Editing a minibinder against chicken glutathione S-transferase 3

The starting design is a helical minibinder of 86 residues that rests its first two helices against the C-terminal domain of glutathione S-transferase 3 from Gallus gallus. All structures and outcomes described here are computed predictions, and none has been measured in an experiment.

Target sequence: DLKERALIDMYVGGTDDLMGFLLSFPFLSAEDKVKQCAFVVEKATSRYFPAYEKVLKDHGQDFLVGNRLSWADIHLLEAILMVEEKKSDALSGFPLLQAFKKRISSIPTIKKFLAPGSKRKPI

Starting binder sequence: SLLNLLNLTFATFEYMHENGISYSLQREILEAIRDLARRNRAATRSREDRRDFSEIIRLAERVMRSSDYAERAELIQRIADTLDRL

Modelled complex:
């Protein structure tokens, strides 16, 4: 479905932009890392999370696009997890994203990858 | 990280495969896996890791071309094994 593919590409573009703010992170000084974390958290909570919260609110469905799991959901989940590594209460104020995170994270193969002791590496 | 996203995306593909989600939707995720493997390959300095990411790209393309369930299952297991090395 071309309309759904376009929506998926758009939402992935947004979360890719957010994650892109951390591309240089391993190369930053300790002071610059603190500043970049604050910047990314501020952007996530002031611009990106409100936008995705509104998407879920507007259609009332469990997924971003097409009332079914898509790459947009997975990309958003990773973006949320990345931001939460830097500020654990980053989703406070976004109840639909909280429910979304729980819902996607409960998928068995994803749950396994996110479990303690998995090969998932911190940022 | 790009590796975390690749692994998360593959976990999603595993779910779709195990639950009989249509090959059309599985292809959407396989294309993402291929793209992420390419991005990971470009980002690493490890020659061994570059070989593994190249293998994932080739395997994902083979899965996309196959309509044989047994062949797809074998190829998917090879992707999983390759990711376990990374």
């Amino acid at each position: 479905d071309l309309k759904e593919r376009a929506l998926i590409d758009m939402y992935v573009g947004g979360t890719d932009d957010l994650m892109g703010f951390l591309l240089s992170f391993p190369f930053l000084s300790a002071e610059d890392k603190v500043k970049q974390c604050a910047f990314v958290v501020e952007k996530a909570t002031s611009r990106y999370f409100p936008a995705y919260e509104k998407v879920l609110k507007d259609h009332g469905q469990d997924f971003l696009v097409g009332n079914r799991l898509s790459w947009a959901d997975i990309h958003l989940l990773e973006a949320i997890l990345m931001v939460e590594e830097k500020k654990s209460d980053a989703l406070s104020g976004f109840p639909l994203l909280q429910a979304f995170k729980k819902r996607i994270s409960s998928i068995p193969t994803i749950k396994k990858f996110l479990a303690p002791g998995s090969k998932r590496k911190p940022i | 990280s790009l590796l975390n996203l690749l692994n998360l995306t593959f976990a999603t593909f595993e779910y779709m495969h195990e639950n009989g989600i249509s090959y059309s939707l599985q292809r959407e995720i396989l294309e993402a896996i291929r793209d992420l493997a390419r991005r990971n390959r470009a980002a690493t300095r490890s020659r061994e890791d570059r070989r593994d990411f190249s293998e994932i790209i080739r395997l994902a393309e083979r899965v996309m071309r196959s309509s044989d369930y047994a062949e797809r299952a074998e190829l998917i297991q090879r992707i999983a094994d390759t990711l376990d090395r990374l």

Helix 1 of the binder lays Leu5, Leu8 and Thr12 along the target helix that carries Ile74, His75 and Glu78, while the binder's Ala11 and Tyr15 meet the target stretch from Ile107 to Ile110. Helix 2 covers the target's Trp71 and forms salt bridges with its Arg5, Asp16 and Arg68. The end of helix 4 reaches target Lys119. Each mutant is made from, and compared with, the best design so far, called the reference.

The first mutant changes leucine 5 to tyrosine, replacing a helix 1 side chain that lies against target His75 and Glu78. It is predicted to bind far more weakly, and the edit is dropped. The tyrosine keeps both neighbours, reaches target Met19 and hydrogen bonds to Trp71 and His75, but elsewhere the binder loses polar links to target Glu78, Lys119 and Asp16. The larger ring probably shifts the binder, at a cost that its new hydrogen bonds do not repay.

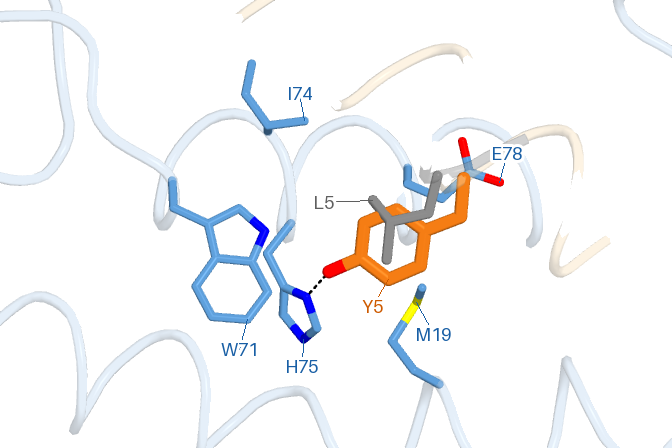
Leucine 5 to tyrosine, with the old side chain in gray, the new one in orange and target residues, including Trp71, His75 and Glu78, in blue. Here and below, any dashes link polar atoms that lie close in one sampled model; only those that persist from model to model count as bonds in the text.

Farther along helix 1, tyrosine 15 is changed to glutamate. The original ring covers target Leu69, Ile107 and Pro108. The result is a large predicted loss, so Tyr15 stays. Glutamate touches target Ile107, Pro108 and Thr109 but no longer Leu69. A likely explanation is that this nonpolar patch suits a broad ring and offers little to a carboxylate that must shed water to lie there.

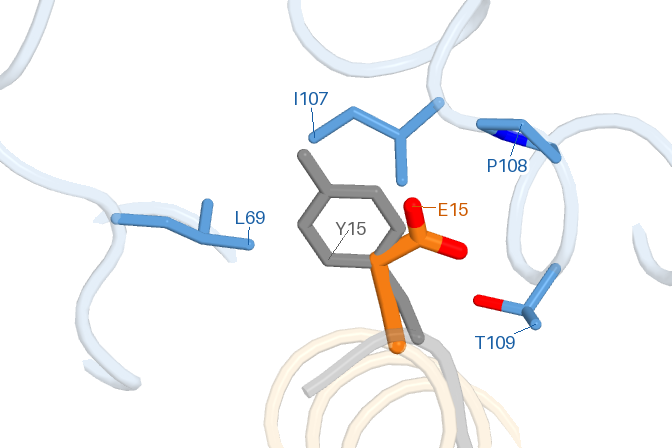
Tyrosine 15 to glutamate, beside target Leu69, Ile107, Pro108 and Thr109.

The edit of asparagine 7 to glutamate alters a helix 1 residue that touches target Phe113 and hydrogen bonds to Lys119. Predicted binding is essentially unchanged, and the reference stands. Glutamate forms a salt bridge with that lysine, but the binder's Leu83 loses its backbone hydrogen bond to it. One polar interaction may simply be traded for another.

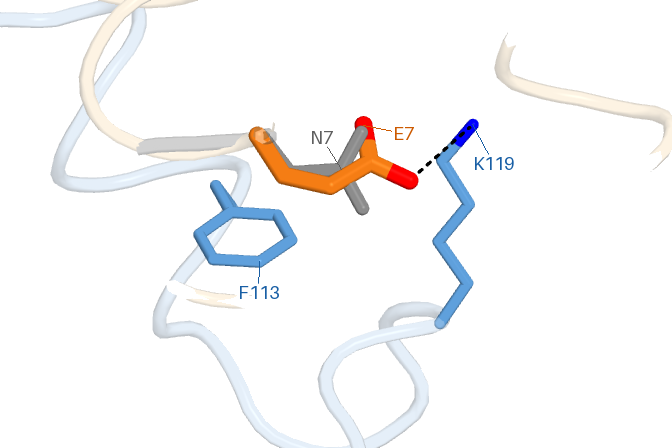
Asparagine 7 to glutamate, with target Phe113 and Lys119.

In helix 2, leucine 25, which only grazes target Arg68, is changed to glutamine. This mutant is predicted to bind more tightly and becomes the reference. Gln25 makes only glancing contact with target Arg68 and Leu69, so the contacts do not explain the gain. A polar amide may be better suited than leucine to the rim of the interface.

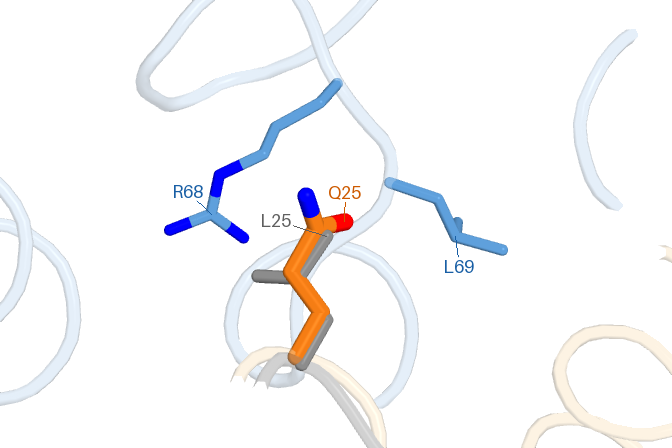
Leucine 25 to glutamine, near target Arg68 and Leu69.

Two helix 1 edits come together next, threonine 9 to leucine and phenylalanine 13 to leucine. Thr9 just brushes target Trp71 and Ile74, and Phe13 has no lasting contact with the target. The modelled interface improves slightly, and both edits are carried forward. Leu9 now rests against those two target residues, while Leu13 stays out of contact and the binder's Leu8 loses touch with target Leu77 and Ile110. Fuller nonpolar packing at position 9 is a plausible cause, although the two edits cannot be separated.

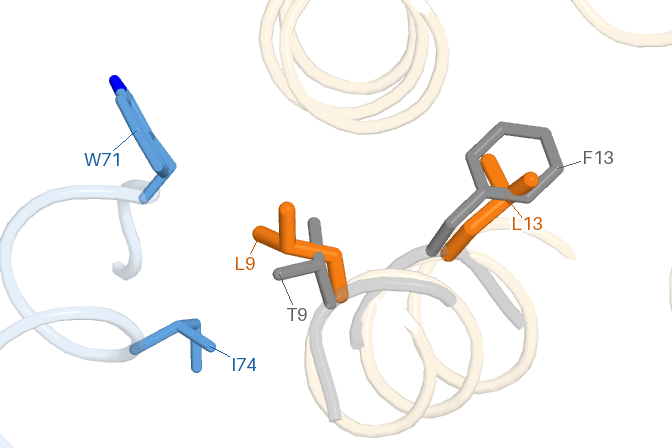
Threonine 9 to leucine and phenylalanine 13 to leucine, with target Trp71 and Ile74.

Another pair is leucine 8 to valine and isoleucine 29 to methionine. Leu8 sits among target Ile74, Glu78 and Phe113, and Ile29, in helix 2, touches target Trp71. Predicted binding is reduced, and the pair is set aside. Val8 exchanges target Glu78 for Ile110, while Met29 adds target Ser70. Valine is shorter than leucine and less favourable in a helix, which could account for the loss, but this mutant does not isolate it.

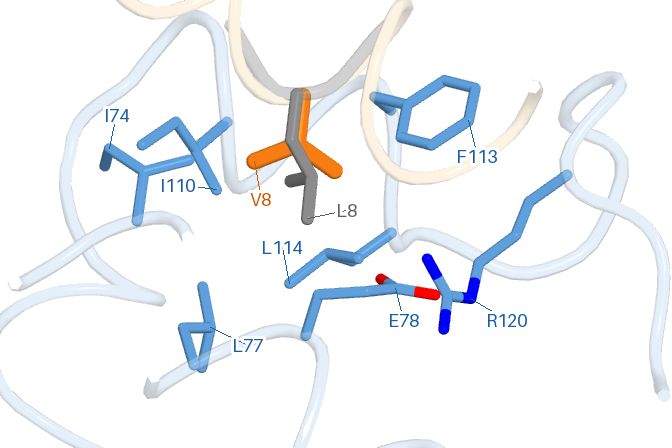
Leucine 8 to valine, among target residues including Ile74, Glu78, Ile110 and Phe113.

In helix 4, tyrosine 69 to arginine is combined with alanine 73 to glycine. Neither original residue has a regular partner on the target. Predicted binding stays about level, and the reference is retained. The new residues also lie clear of the target, which probably explains why such different chemistry matters so little.

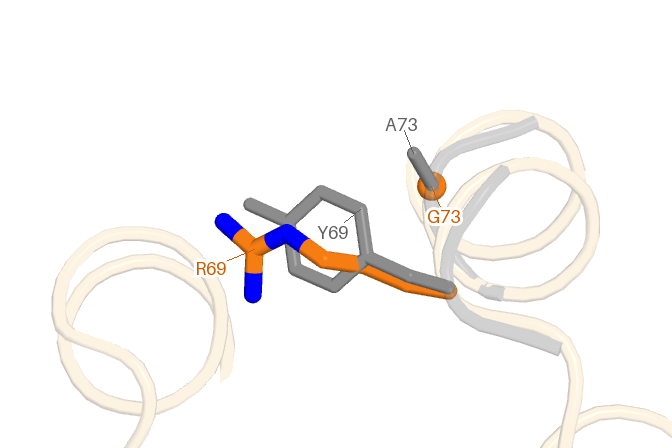
Tyrosine 69 to arginine and alanine 73 to glycine, with no target residue close enough to show.

The next mutant carries leucine 3 to glutamine, alanine 11 to histidine and glutamate 18 to serine, all in helix 1. Ala11 nestles against target Thr109 and Ile110, with a backbone hydrogen bond to the threonine, while Leu3 and Glu18 skim target Lys121 and Thr109, respectively. The combination is predicted to destabilize the complex and is not kept. His11 preserves the alanine's contacts and adds target Phe113, but Gln3 and Ser18 fall out of contact, and the binder's Tyr15 leaves target Leu69. Histidine may crowd a close-fitting site, though either companion edit could contribute.

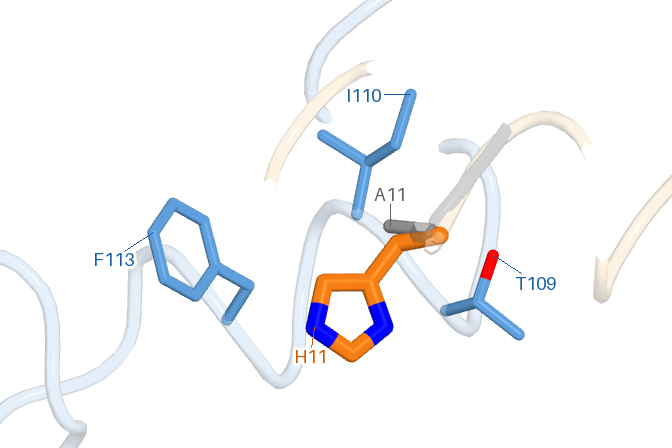
Alanine 11 to histidine, beside target Thr109, Ile110 and Phe113.

Methionine 16, which leans on target Leu69 from helix 1, is then changed to tyrosine. There is no appreciable predicted change, so methionine remains. Tyrosine keeps the contact and adds a hydrogen bond to the backbone of the same leucine. Such a bond may bring little when it merely replaces bonds to water.

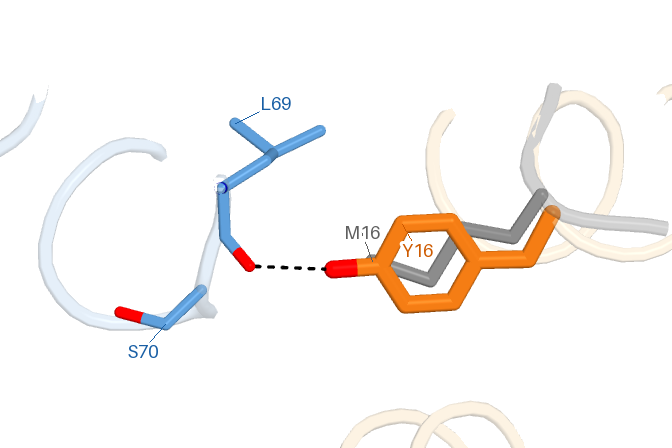
Methionine 16 to tyrosine, with target Leu69 and Ser70.

Leucine 8 to arginine and leucine 9 to methionine alter adjacent residues that together contact target Trp71, Ile74, Glu78 and Phe113. The modelled interface deteriorates sharply, and both leucines are retained. The mutant cannot be placed reliably on the target, so its contacts are unknown. Forcing a long, charged arginine into largely nonpolar surroundings seems a likelier cause than the conservative change to methionine, but that is an inference from chemistry alone.

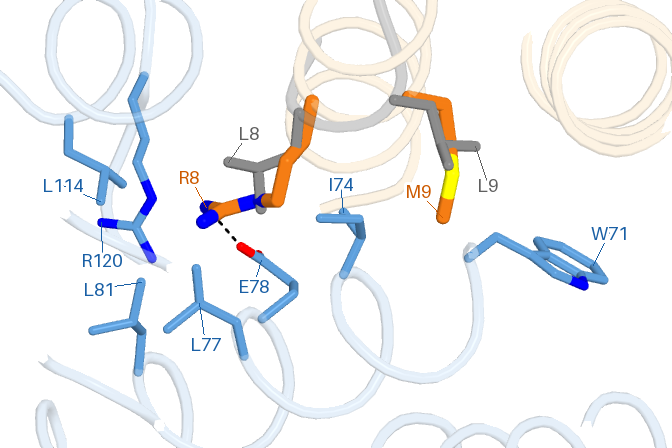
Leucine 8 to arginine and leucine 9 to methionine, with target residues including Trp71, Ile74, Leu77 and Glu78.

Threonine 82 to valine replaces a hydroxyl with a methyl group at a helix 4 position that makes no sustained target contact. Predicted binding is about the same, and the edit is not adopted. Valine does not engage the target either, so its extra nonpolar surface presumably goes unused.

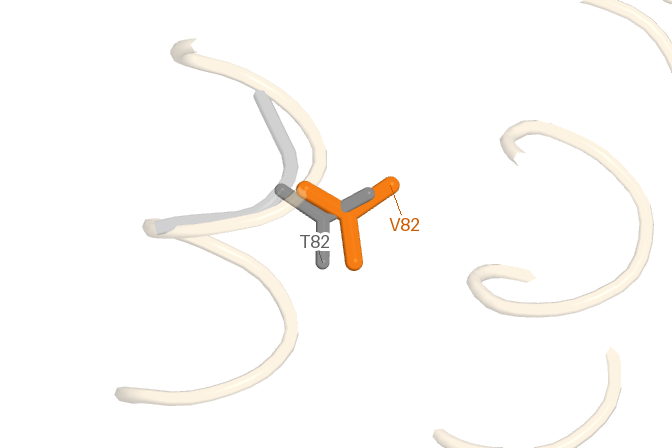
Threonine 82 to valine, with no target residue near enough to draw.

Back in helix 1, leucine 5 to glutamine is paired with asparagine 7 to aspartate. In the reference, Leu5 touches target Ile74, His75 and Glu78, and Asn7 meets target Phe113 and Lys119. The mutant is predicted to bind more weakly and is discarded. Gln5 reaches target Met19 and hydrogen bonds to His75 but gives up Ile74, while Asp7 forms a salt bridge with target Lys119. Since glutamate at position 7 made little difference, suspicion falls on position 5, where both tyrosine and glutamine suggest that hydrogen bonds are a poor substitute for the fit of leucine. A cost from aspartate cannot be excluded.

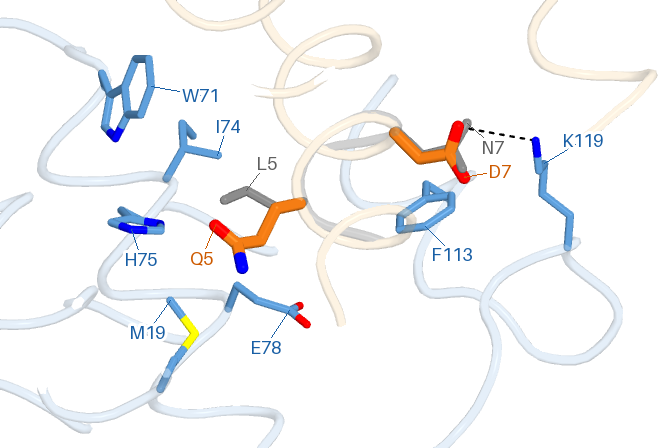
Leucine 5 to glutamine and asparagine 7 to aspartate, with target residues including Ile74, His75, Phe113 and Lys119.

A further mutant combines asparagine 4 to valine, leucine 9 to phenylalanine and glutamate 28 to leucine. Asn4, early in helix 1, lies against target Arg120 and hydrogen bonds to the backbone of Lys121. Leu9 contacts target Trp71 and Ile74, and Glu28 in helix 2 forms a salt bridge with target Arg68. Predicted binding is greatly reduced, and none of the edits is kept. Val4 adds target Glu78 and Phe113 but loses the hydrogen bond, Phe9 extends to target His75, and Leu28 has no stable partner. The binder's Leu5 also loses target Ile74 and His75. Missing polar links and crowding by the ring may both play a part.

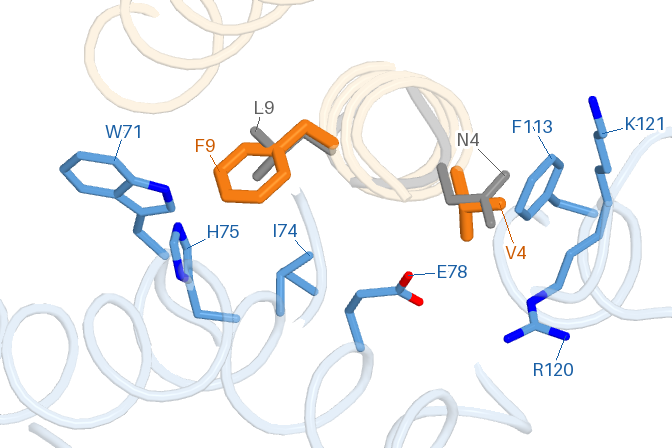
Asparagine 4 to valine and leucine 9 to phenylalanine, with target residues including Trp71, His75, Arg120 and Lys121.

Asparagine 4 to valine appears again, now with aspartate 84 to glutamate. Asn4 contacts target Arg120 and Lys121 as before, and Asp84 in helix 4 forms a salt bridge with target Lys119. The outcome is a predicted loss, leaving the reference in place. Val4 again gains packing at the expense of its hydrogen bond, and Glu84 holds target Lys119 through a backbone hydrogen bond instead of a salt bridge. Both Val4 mutants are consistent with a need for the asparagine amide, although neither tests it alone.

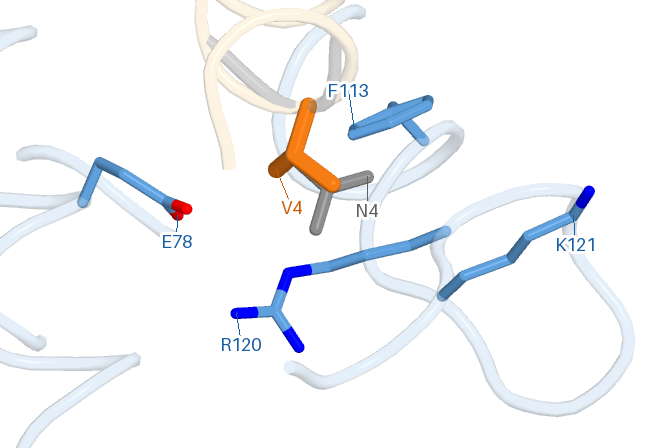
Asparagine 4 to valine, near target Glu78, Phe113, Arg120 and Lys121.

Glutamate 18 to glutamine is next joined by isoleucine 29 to methionine and tyrosine 69 to arginine. Glu18 lightly touches target Thr109, Ile29 rests on target Trp71, and Tyr69 is away from the interface. There is a slight predicted gain, and all three edits enter the reference. Met29 spans target Ser70 and Trp71, Gln18 remains marginal and Arg69 stays out of contact. The binder's Leu8, Tyr15 and Glu28 also pick up target Leu77, Pro108 and Trp71, respectively. Flexible methionine may help the helices settle, though no single edit can be credited. Its presence here also suggests that Val8 caused the loss in their earlier pairing.

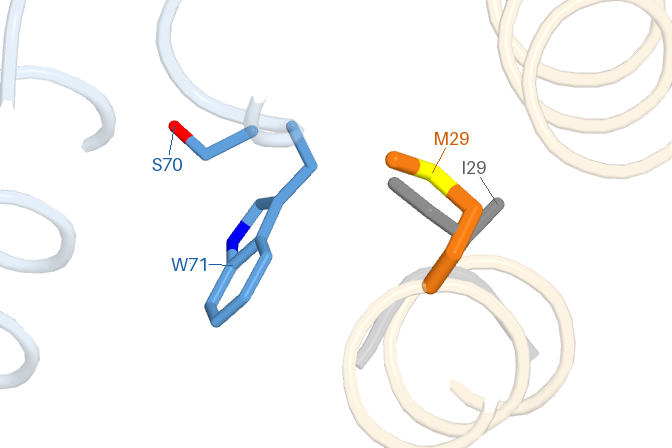
Isoleucine 29 to methionine, beside target Ser70 and Trp71.

Glycine 20 to asparagine, in a loop, is combined with glutamate 48 to arginine and arginine 50 to lysine in helix 3. None of the original residues makes persistent contact with the target. Predicted binding is effectively unchanged, and the edits are left out. The replacements also stay off the interface, which is probably why even a charge reversal is tolerated.

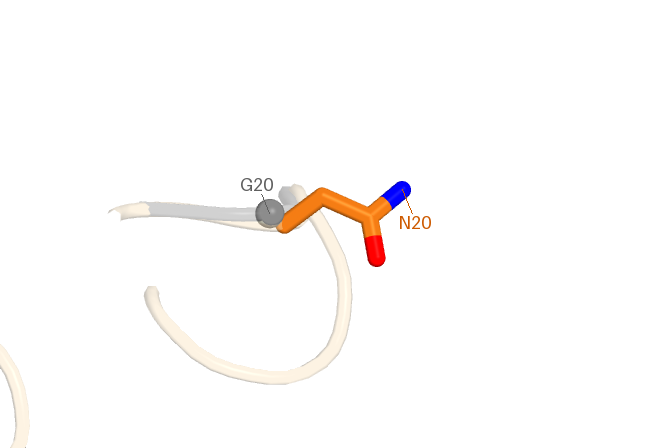
Glycine 20 to asparagine, with no target residue close enough to appear.

The best design overall therefore carries threonine 9 to leucine, phenylalanine 13 to leucine, glutamate 18 to glutamine, leucine 25 to glutamine, isoleucine 29 to methionine and tyrosine 69 to arginine. It is predicted to bind far more tightly than the starting design, and its interface is modelled with confidence.

Final binder sequence: SLLNLLNLLFATLEYMHQNGISYSQQREMLEAIRDLARRNRAATRSREDRRDFSEIIRLAERVMRSSDRAERAELIQRIADTLDRL

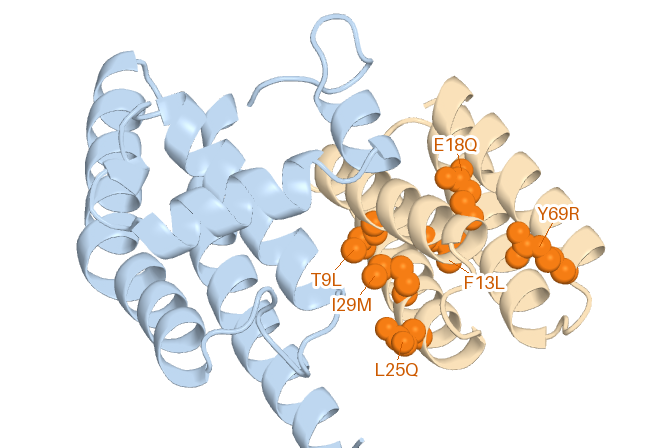
The whole final complex, with the target in pale blue, the binder in pale orange and side chains that differ from the start as orange spheres.

Against this target, the predictions favor a binder whose first helix carries the interface on a closely fitted, mostly nonpolar face. Leucines at positions 5, 8 and 9 surround target Ile74, a small residue at 11 meets target Thr109, and an aromatic ring at 15 covers target Leu69, Ile107 and Pro108. On helix 2 they favor glutamine at 25 and, less certainly, methionine at 29 over target Trp71. The favored designs also keep the polar links from binder Asn4, Glu28 and Asp84 to target Lys121, Arg68 and Lys119, respectively.

The clearest things to avoid are tyrosine at 5 and glutamate at 15. Combined edits also argue against a shorter or charged residue at 8, glutamine at 5, bulky rings at 9 or 11, and valine at 4. An added salt bridge at 7 or hydrogen bond at 16 brings no predicted benefit, and neither do mutants altered only at positions that lie clear of the target.